# Nanobody replacements against a CUB domain-containing protein

Target, a CUB domain-containing protein: NRLFVVVAALLQVAYSVQLTGMYGDFTSPGFPNSYPINTKVVWNITVPDGYMIKIYFTHFNLEPSYLCEYDYVKIISEEQEQATFCGETSTDTEETPGEKAIHSNSNAMSVVFNSDYSNEKRFTGFRAFYTAE

Starting nanobody (both chains numbered sequentially): EVQLQASGGGLVQPGGSLRLSCAASGILSSFNLMSWYRQAPGKQREVVATIRNDGSTQYQDSVEGRFTISRDMAKNTVYLQMNSLKPEDTAVYFCNAIRFTDSLGEYWGQGTQVTVSS

The predicted pose of the binder on its target:
Amino acid sequence: NRLFVVVAALLQVAYSVQLTGMYGDFTSPGFPNSYPINTKVVWNITVPDGYMIKIYFTHFNLEPSYLCEYDYVKIISEEQEQATFCGETSTDTEETPGEKAIHSNSNAMSVVFNSDYSNEKRFTGFRAFYTAE
Amino acid sequence: EVQLQASGGGLVQPGGSLRLSCAASGILSSFNLMSWYRQAPGKQREVVATIRNDGSTQYQDSVEGRFTISRDMAKNTVYLQMNSLKPEDTAVYFCNAIRFTDSLGEYWGQGTQVTVSS
Repeated sequence: NRLFVVVAALLQVAYSVQLTGMYGDFTSPGFPNSYPINTKVVWNITVPDGYMIKIYFTHFNLEPSYLCEYDYVKIISEEQEQATFCGETSTDTEETPGEKAIHSNSNAMSVVFNSDYSNEKRFTGFRAFYTAE
Repeated sequence: EVQLQASGGGLVQPGGSLRLSCAASGILSSFNLMSWYRQAPGKQREVVATIRNDGSTQYQDSVEGRFTISRDMAKNTVYLQMNSLKPEDTAVYFCNAIRFTDSLGEYWGQGTQVTVSS
């Protein structure tokens, strides 16, 4: 029992990616296939001083959960959460990014992807594009 | 205005091959990435393969090793070489291009039918 708990805790995968271009794109791990479980990825976007960042999603398909508690994409700028997304379509408790741009409040933005221990319907994740503005 | 024209679909026996073409009215290097999508009856459209400006590619697992996305910059054309075709590959195939500068431009071609008869 203790060994199972310790092994489960050590199976989480977490890493970050640094992005410094004036524009770029990135996807969840495994895109266009199902994203892995128990995974956290942070994309840290930094553009030159004097610019801000806007980001768009051309694909968004994450397992829905109450208030995006488990699988999610969070947009953070200056330690302030700009948005949290999950699901396939927007509902009362889950929001998807749709076609709208999400804006940073500085020259830096962090995008946080998190998945929990299940992906039974094989959700495929996201594809995002950012540009300095 | 950007126009994408997909062609090359058809009827083929299982195990056969087809090559889809997507001719663009603009210069291919002006797009950040180009993709092939497919849609089977009653299903959602799905990404099959993507090629980026730097030449890197991504594939859906069900087609990796069988399909190859490529492009010819001189002809402004993106290709999808489809080998070892299976009945499950039957779908309408669409090409897609993304041009991303200060705003997102997404462009779609007309579909071309691929049918793999069992």

All structures and binding effects described here are computed, not measured.

## L33I and R52Y

Each candidate is compared with the parent, the best design so far. Binder L33, in CDR1, rests against target F129. Binder R52, in CDR2, forms a salt bridge with target D25, near the like-charged target R127.

The predicted effect is strongly negative, with no reliable bound arrangement. Tyrosine cannot supply the salt bridge, and isoleucine branches closer to the backbone than leucine; either could matter.

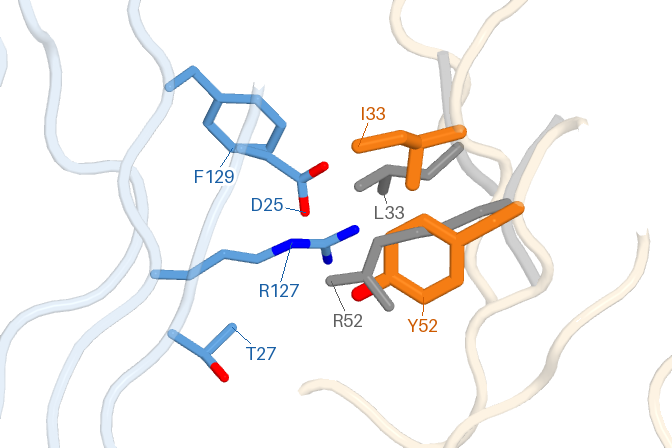
L33I and R52Y with target D25, R127 and F129; old side chains are gray, new ones orange and target residues blue. Here and below, any dashes link polar atoms that lie close in one sampled model; the description keeps to bonds found in a majority of the models.

## R52N and Y59K

This candidate replaces R52, the partner of target D25, and CDR2 residue Y59, whose backbone hydrogen-bonds to target N33.

A large negative effect is predicted, and the nanobody cannot be placed confidently. Losing the positive charge opposite D25 is a plausible cause, though the added lysine may contribute.

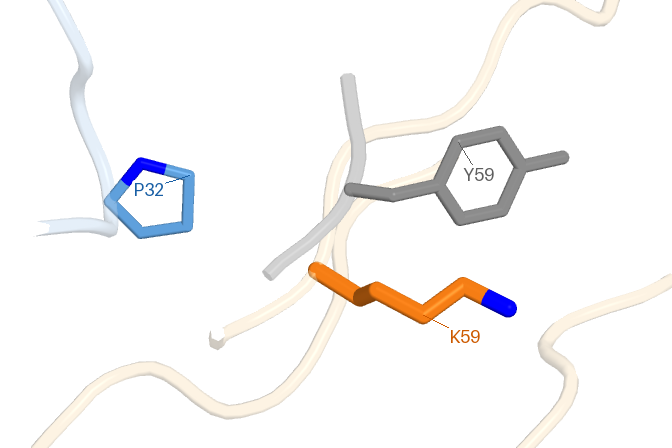
Y59K beside target P32.

## T50G and Y59Q

In CDR2, T50 hydrogen-bonds to target R127, while Y59 holds target N33 through its backbone.

The prediction is sharply negative, yielding no dependable complex. Glycine removes a hydroxyl and may loosen the backbone, but its effect cannot be separated from that of glutamine.

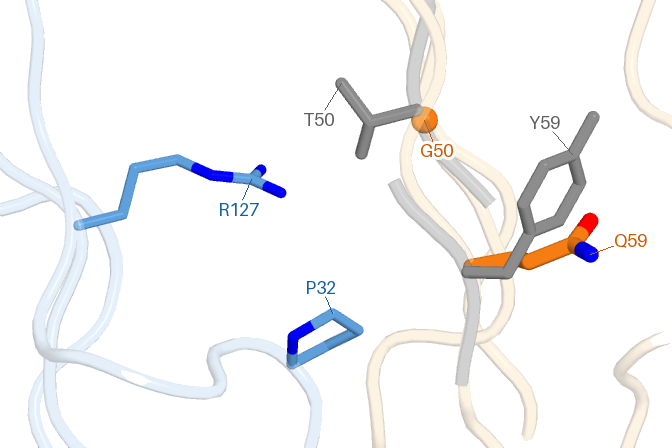
Y59Q and T50G with target P32 and R127.

## Y59S and D102H

Both original residues make backbone hydrogen bonds: Y59 to target N33, and D102, in CDR3, to target K54.

The predicted effect is essentially neutral, so the parent stays. S59 only grazes target P32 and N33, H102 only grazes target K54 and T131, and binder F100 loses its packing against target Y130 and T131. These contacts apparently have some slack.

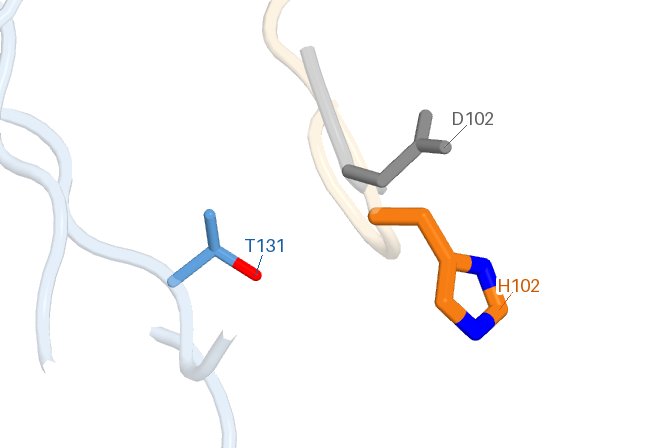
D102H beside target T131.

## Q58E and F100V

CDR2 residue Q58 hydrogen-bonds to the backbone of target F31. CDR3 residue F100 lies across target Y56, F129, Y130 and T131.

Here the predicted effect is positive, and both replacements enter the parent. E58 forms a salt bridge with target R127, while V100 keeps only the packing against F129. The new charge pair may outweigh the lost aromatic surface, although neither replacement is tested alone.

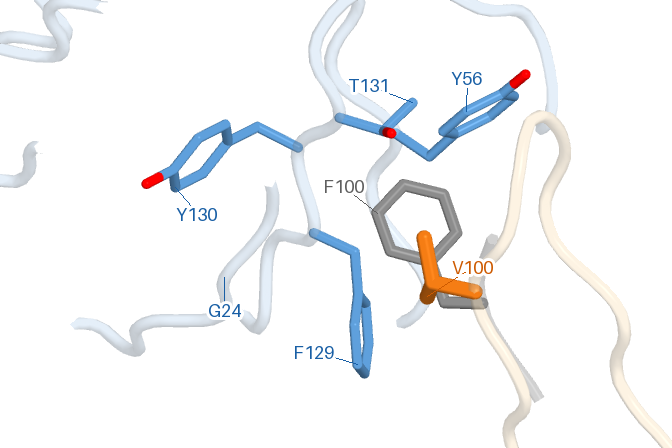
F100V with target Y56, F129, Y130 and T131.

## L33I and V100A

Binder L33 and V100 both lean on the ring of target F129.

Changing them has a strongly negative predicted effect, and no credible binding geometry emerges. Reshaping one side chain while shortening the other probably leaves that ring poorly covered.

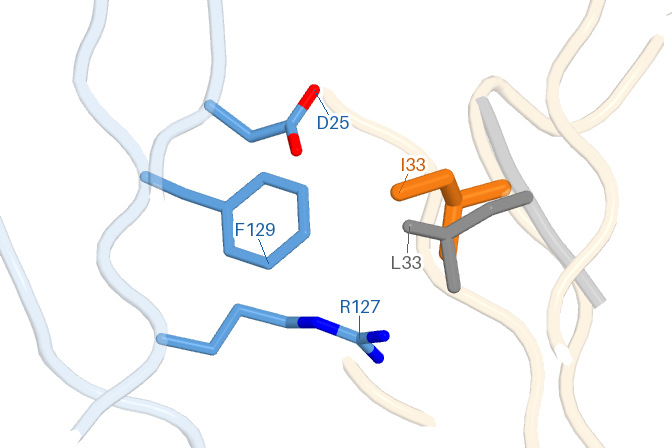
L33I with target D25, R127 and F129.

## L33D and R52K

The residues replaced are L33, against target F129, and R52, paired with target D25.

The predicted effect is again heavily negative, leaving the nanobody's placement uncertain. Lysine preserves the positive charge, so suspicion falls on aspartate, which is costly to bury against an aromatic ring.

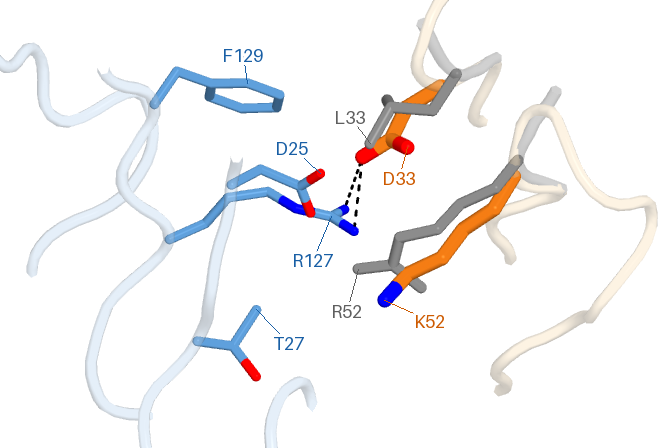
L33D and R52K with target D25, R127 and F129.

## Y59H and L104G

Y59 makes its backbone bond to target N33, and CDR3 residue L104 covers target Y56, T58 and F129.

This pair brings a large negative predicted effect, without a trustworthy complex. Because position 59 has already tolerated serine, the likelier cause is glycine, which strips away a hydrophobic side chain and makes the loop more flexible.

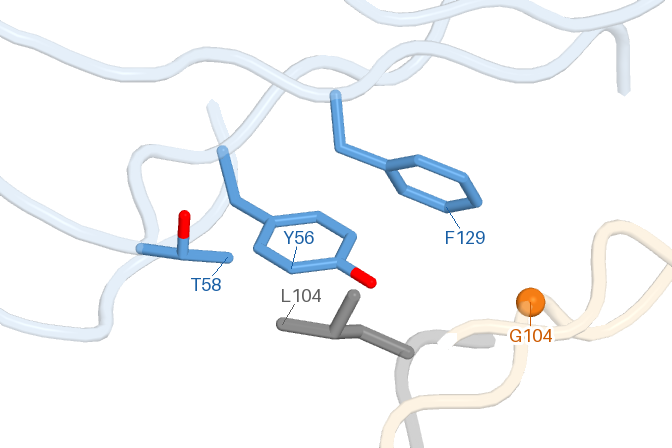
L104G with target Y56, T58 and F129.

## L33R and R52S

In the parent, L33 meets target F129 and R52 offsets the charge of target D25.

The outcome is strongly negative in the prediction, with no convincing docked structure. Arginine would put a positive charge near target R127, and serine gives up the salt bridge. Both are plausible liabilities.

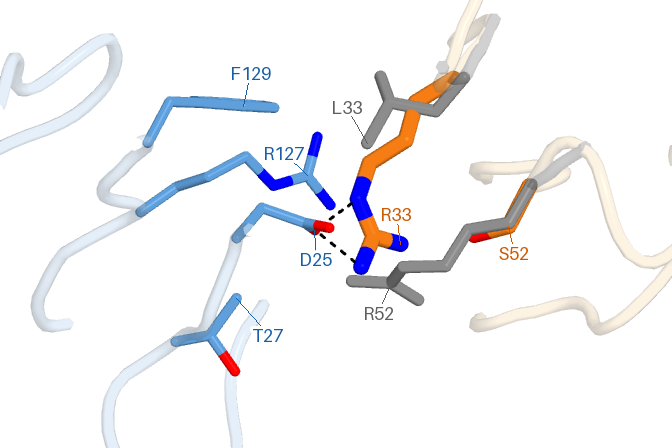
L33R and R52S with target D25, R127 and F129.

## T101Y and L104M

Within CDR3, the backbone of T101 hydrogen-bonds to target T131, and L104 sits against target Y56, T58 and F129.

The predicted effect is negative. Y101 merely brushes T131, and M104 merely brushes Y56. Binder D102 loses its backbone bond to target K54, though binder E106 gains contact with target T58. The loop appears to shift, trading several contacts for little.

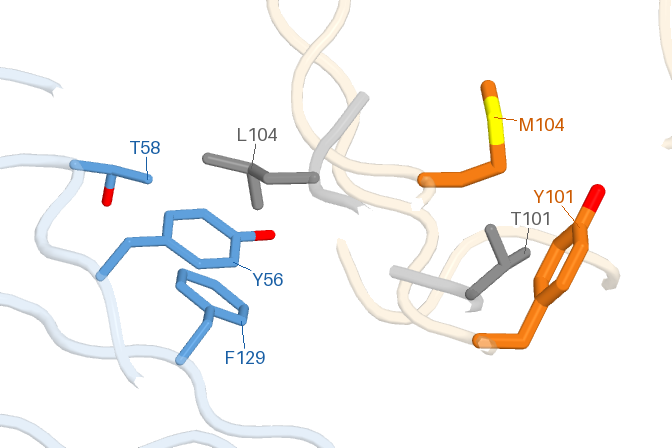
L104M and T101Y with target Y56, T58 and F129.

## V100A and L104V

V100 touches target F129, which L104 also contacts along with target Y56 and T58.

Shortening both has a negative predicted effect. A100 hardly reaches target Y23, F129 and T131, and V104 packs only against Y56, suggesting an underfilled patch. Still, a complex is modelled with V100A present, which implicates L33I in the more severe result when those two were paired.

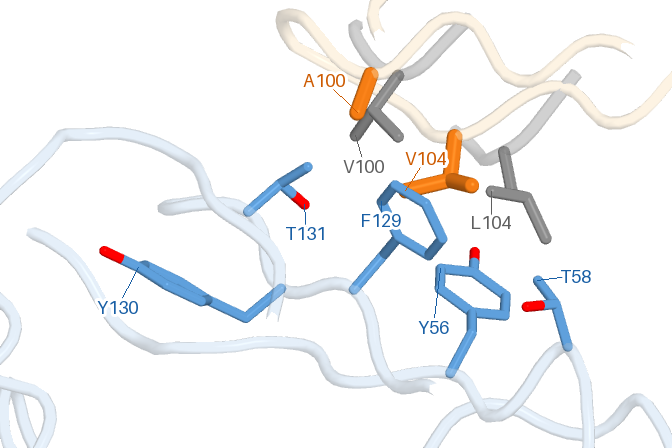
L104V and V100A with target Y56, T58, F129 and T131.

## I98L and S103A

In CDR3, I98 presses on target F129, whereas S103 only skims target K54 and Y56.

The predicted effect is strongly negative, and no binding mode is well supported. The contacts do not explain so large a response to such conservative changes; isoleucine's branching or serine's hydroxyl may help shape the loop.

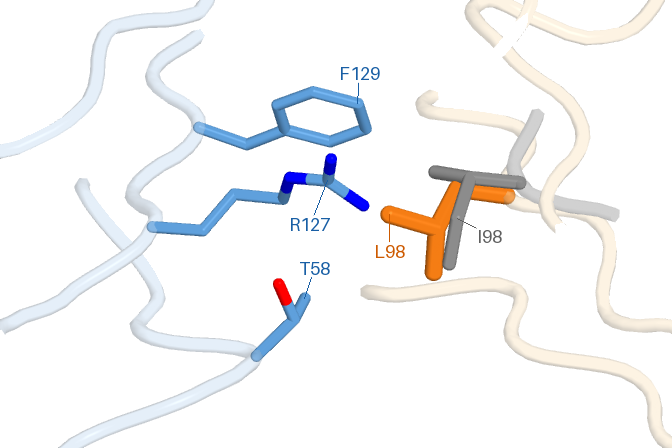
I98L with target T58, R127 and F129.

## R52K and Y59F

R52 pairs with target D25 while lying near target R127, and the Y59 backbone bonds to target N33.

A positive effect is predicted, making this candidate the parent. K52 keeps the salt bridge and remains near R127, while F59 lightly touches target P32 and N33. Binder I98 gains packing against target T58, and binder T50 loses its bond to R127. These shifts do not clearly explain the gain. Lysine's acceptance here does, however, point to L33D as the liability in their earlier pairing.

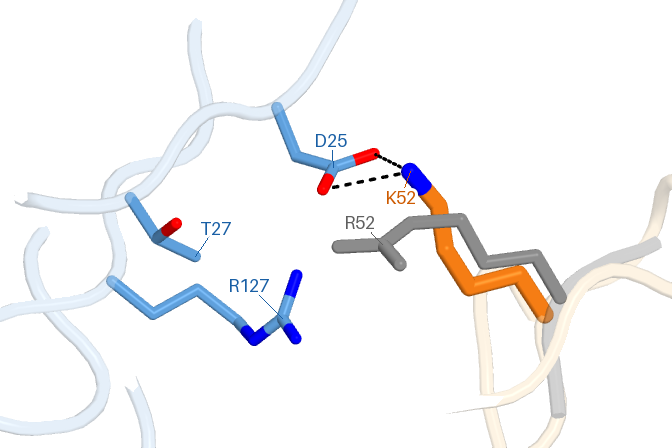
R52K with target D25, T27 and R127.

## N32I and V100L

CDR1 residue N32 and CDR3 residue V100 each contact target F129.

Their replacement has a positive predicted effect, and both changes are carried forward. I32 packs against target Y23, G24 and F129, and L100 against target Y23, F129 and T131, although binder I98 loses contact with target T58. Broader hydrophobic coverage probably accounts for the gain, which belongs to the pair.

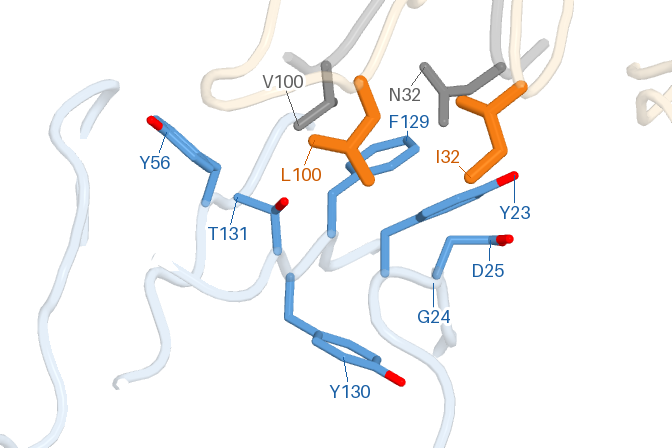
V100L and N32I with target Y23, G24, F129 and T131.

## S103L and L104I

S103 makes glancing contact with target K54, Y56 and T131, while L104 rests on target Y56, T58 and F129.

The predicted effect is strongly negative, with no reliable complex, so the parent stays. Extra bulk at 103 could crowd the loop, or isoleucine could fit less well at 104.

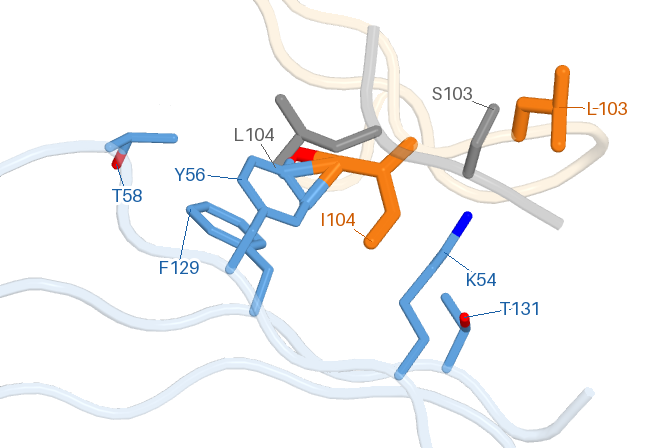
L104I and S103L with target K54, Y56, T58 and F129.

## The resulting design

The best design carries N32I, R52K, Q58E, Y59F and F100L. Its predicted binding is far better than the starting nanobody's, and its interface is modelled with confidence.

Final sequence: EVQLQASGGGLVQPGGSLRLSCAASGILSSFILMSWYRQAPGKQREVVATIKNDGSTEFQDSVEGRFTISRDMAKNTVYLQMNSLKPEDTAVYFCNAIRLTDSLGEYWGQGTQVTVSS

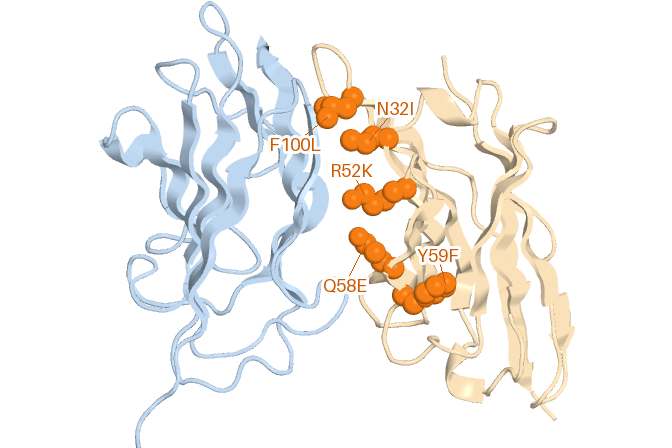
The final complex, with the target pale blue, the binder pale orange and side chains that differ from the start as orange spheres.

## What this target wants from a binder

The predictions favor a close-fitting aliphatic cluster around target F129, supplied by binder I32, L33, I98, L100 and L104, and extending to target Y23 and Y56. Shape seems to matter: every candidate replacing L33, I98 or L104 fares worse, even with an isomer, although each carries a second replacement.

Beside that cluster, they favor complementary charges, with binder K52 facing target D25 and binder E58 facing target R127. Backbone hydrogen bonds secure the edges, from binder T101 and D102 to target T131 and K54, and from binder F59 and D61 to target N33; the F59 bond is present in the final model. In the framework, binder Y37 meets target H59, and binder V47 covers target F31 and P32.

The predictions argue against charge at binder position 33, a neutral residue at 52, and very small side chains at 100 or 104. They also counsel caution with changes at 101 and 103 that might reshape CDR3.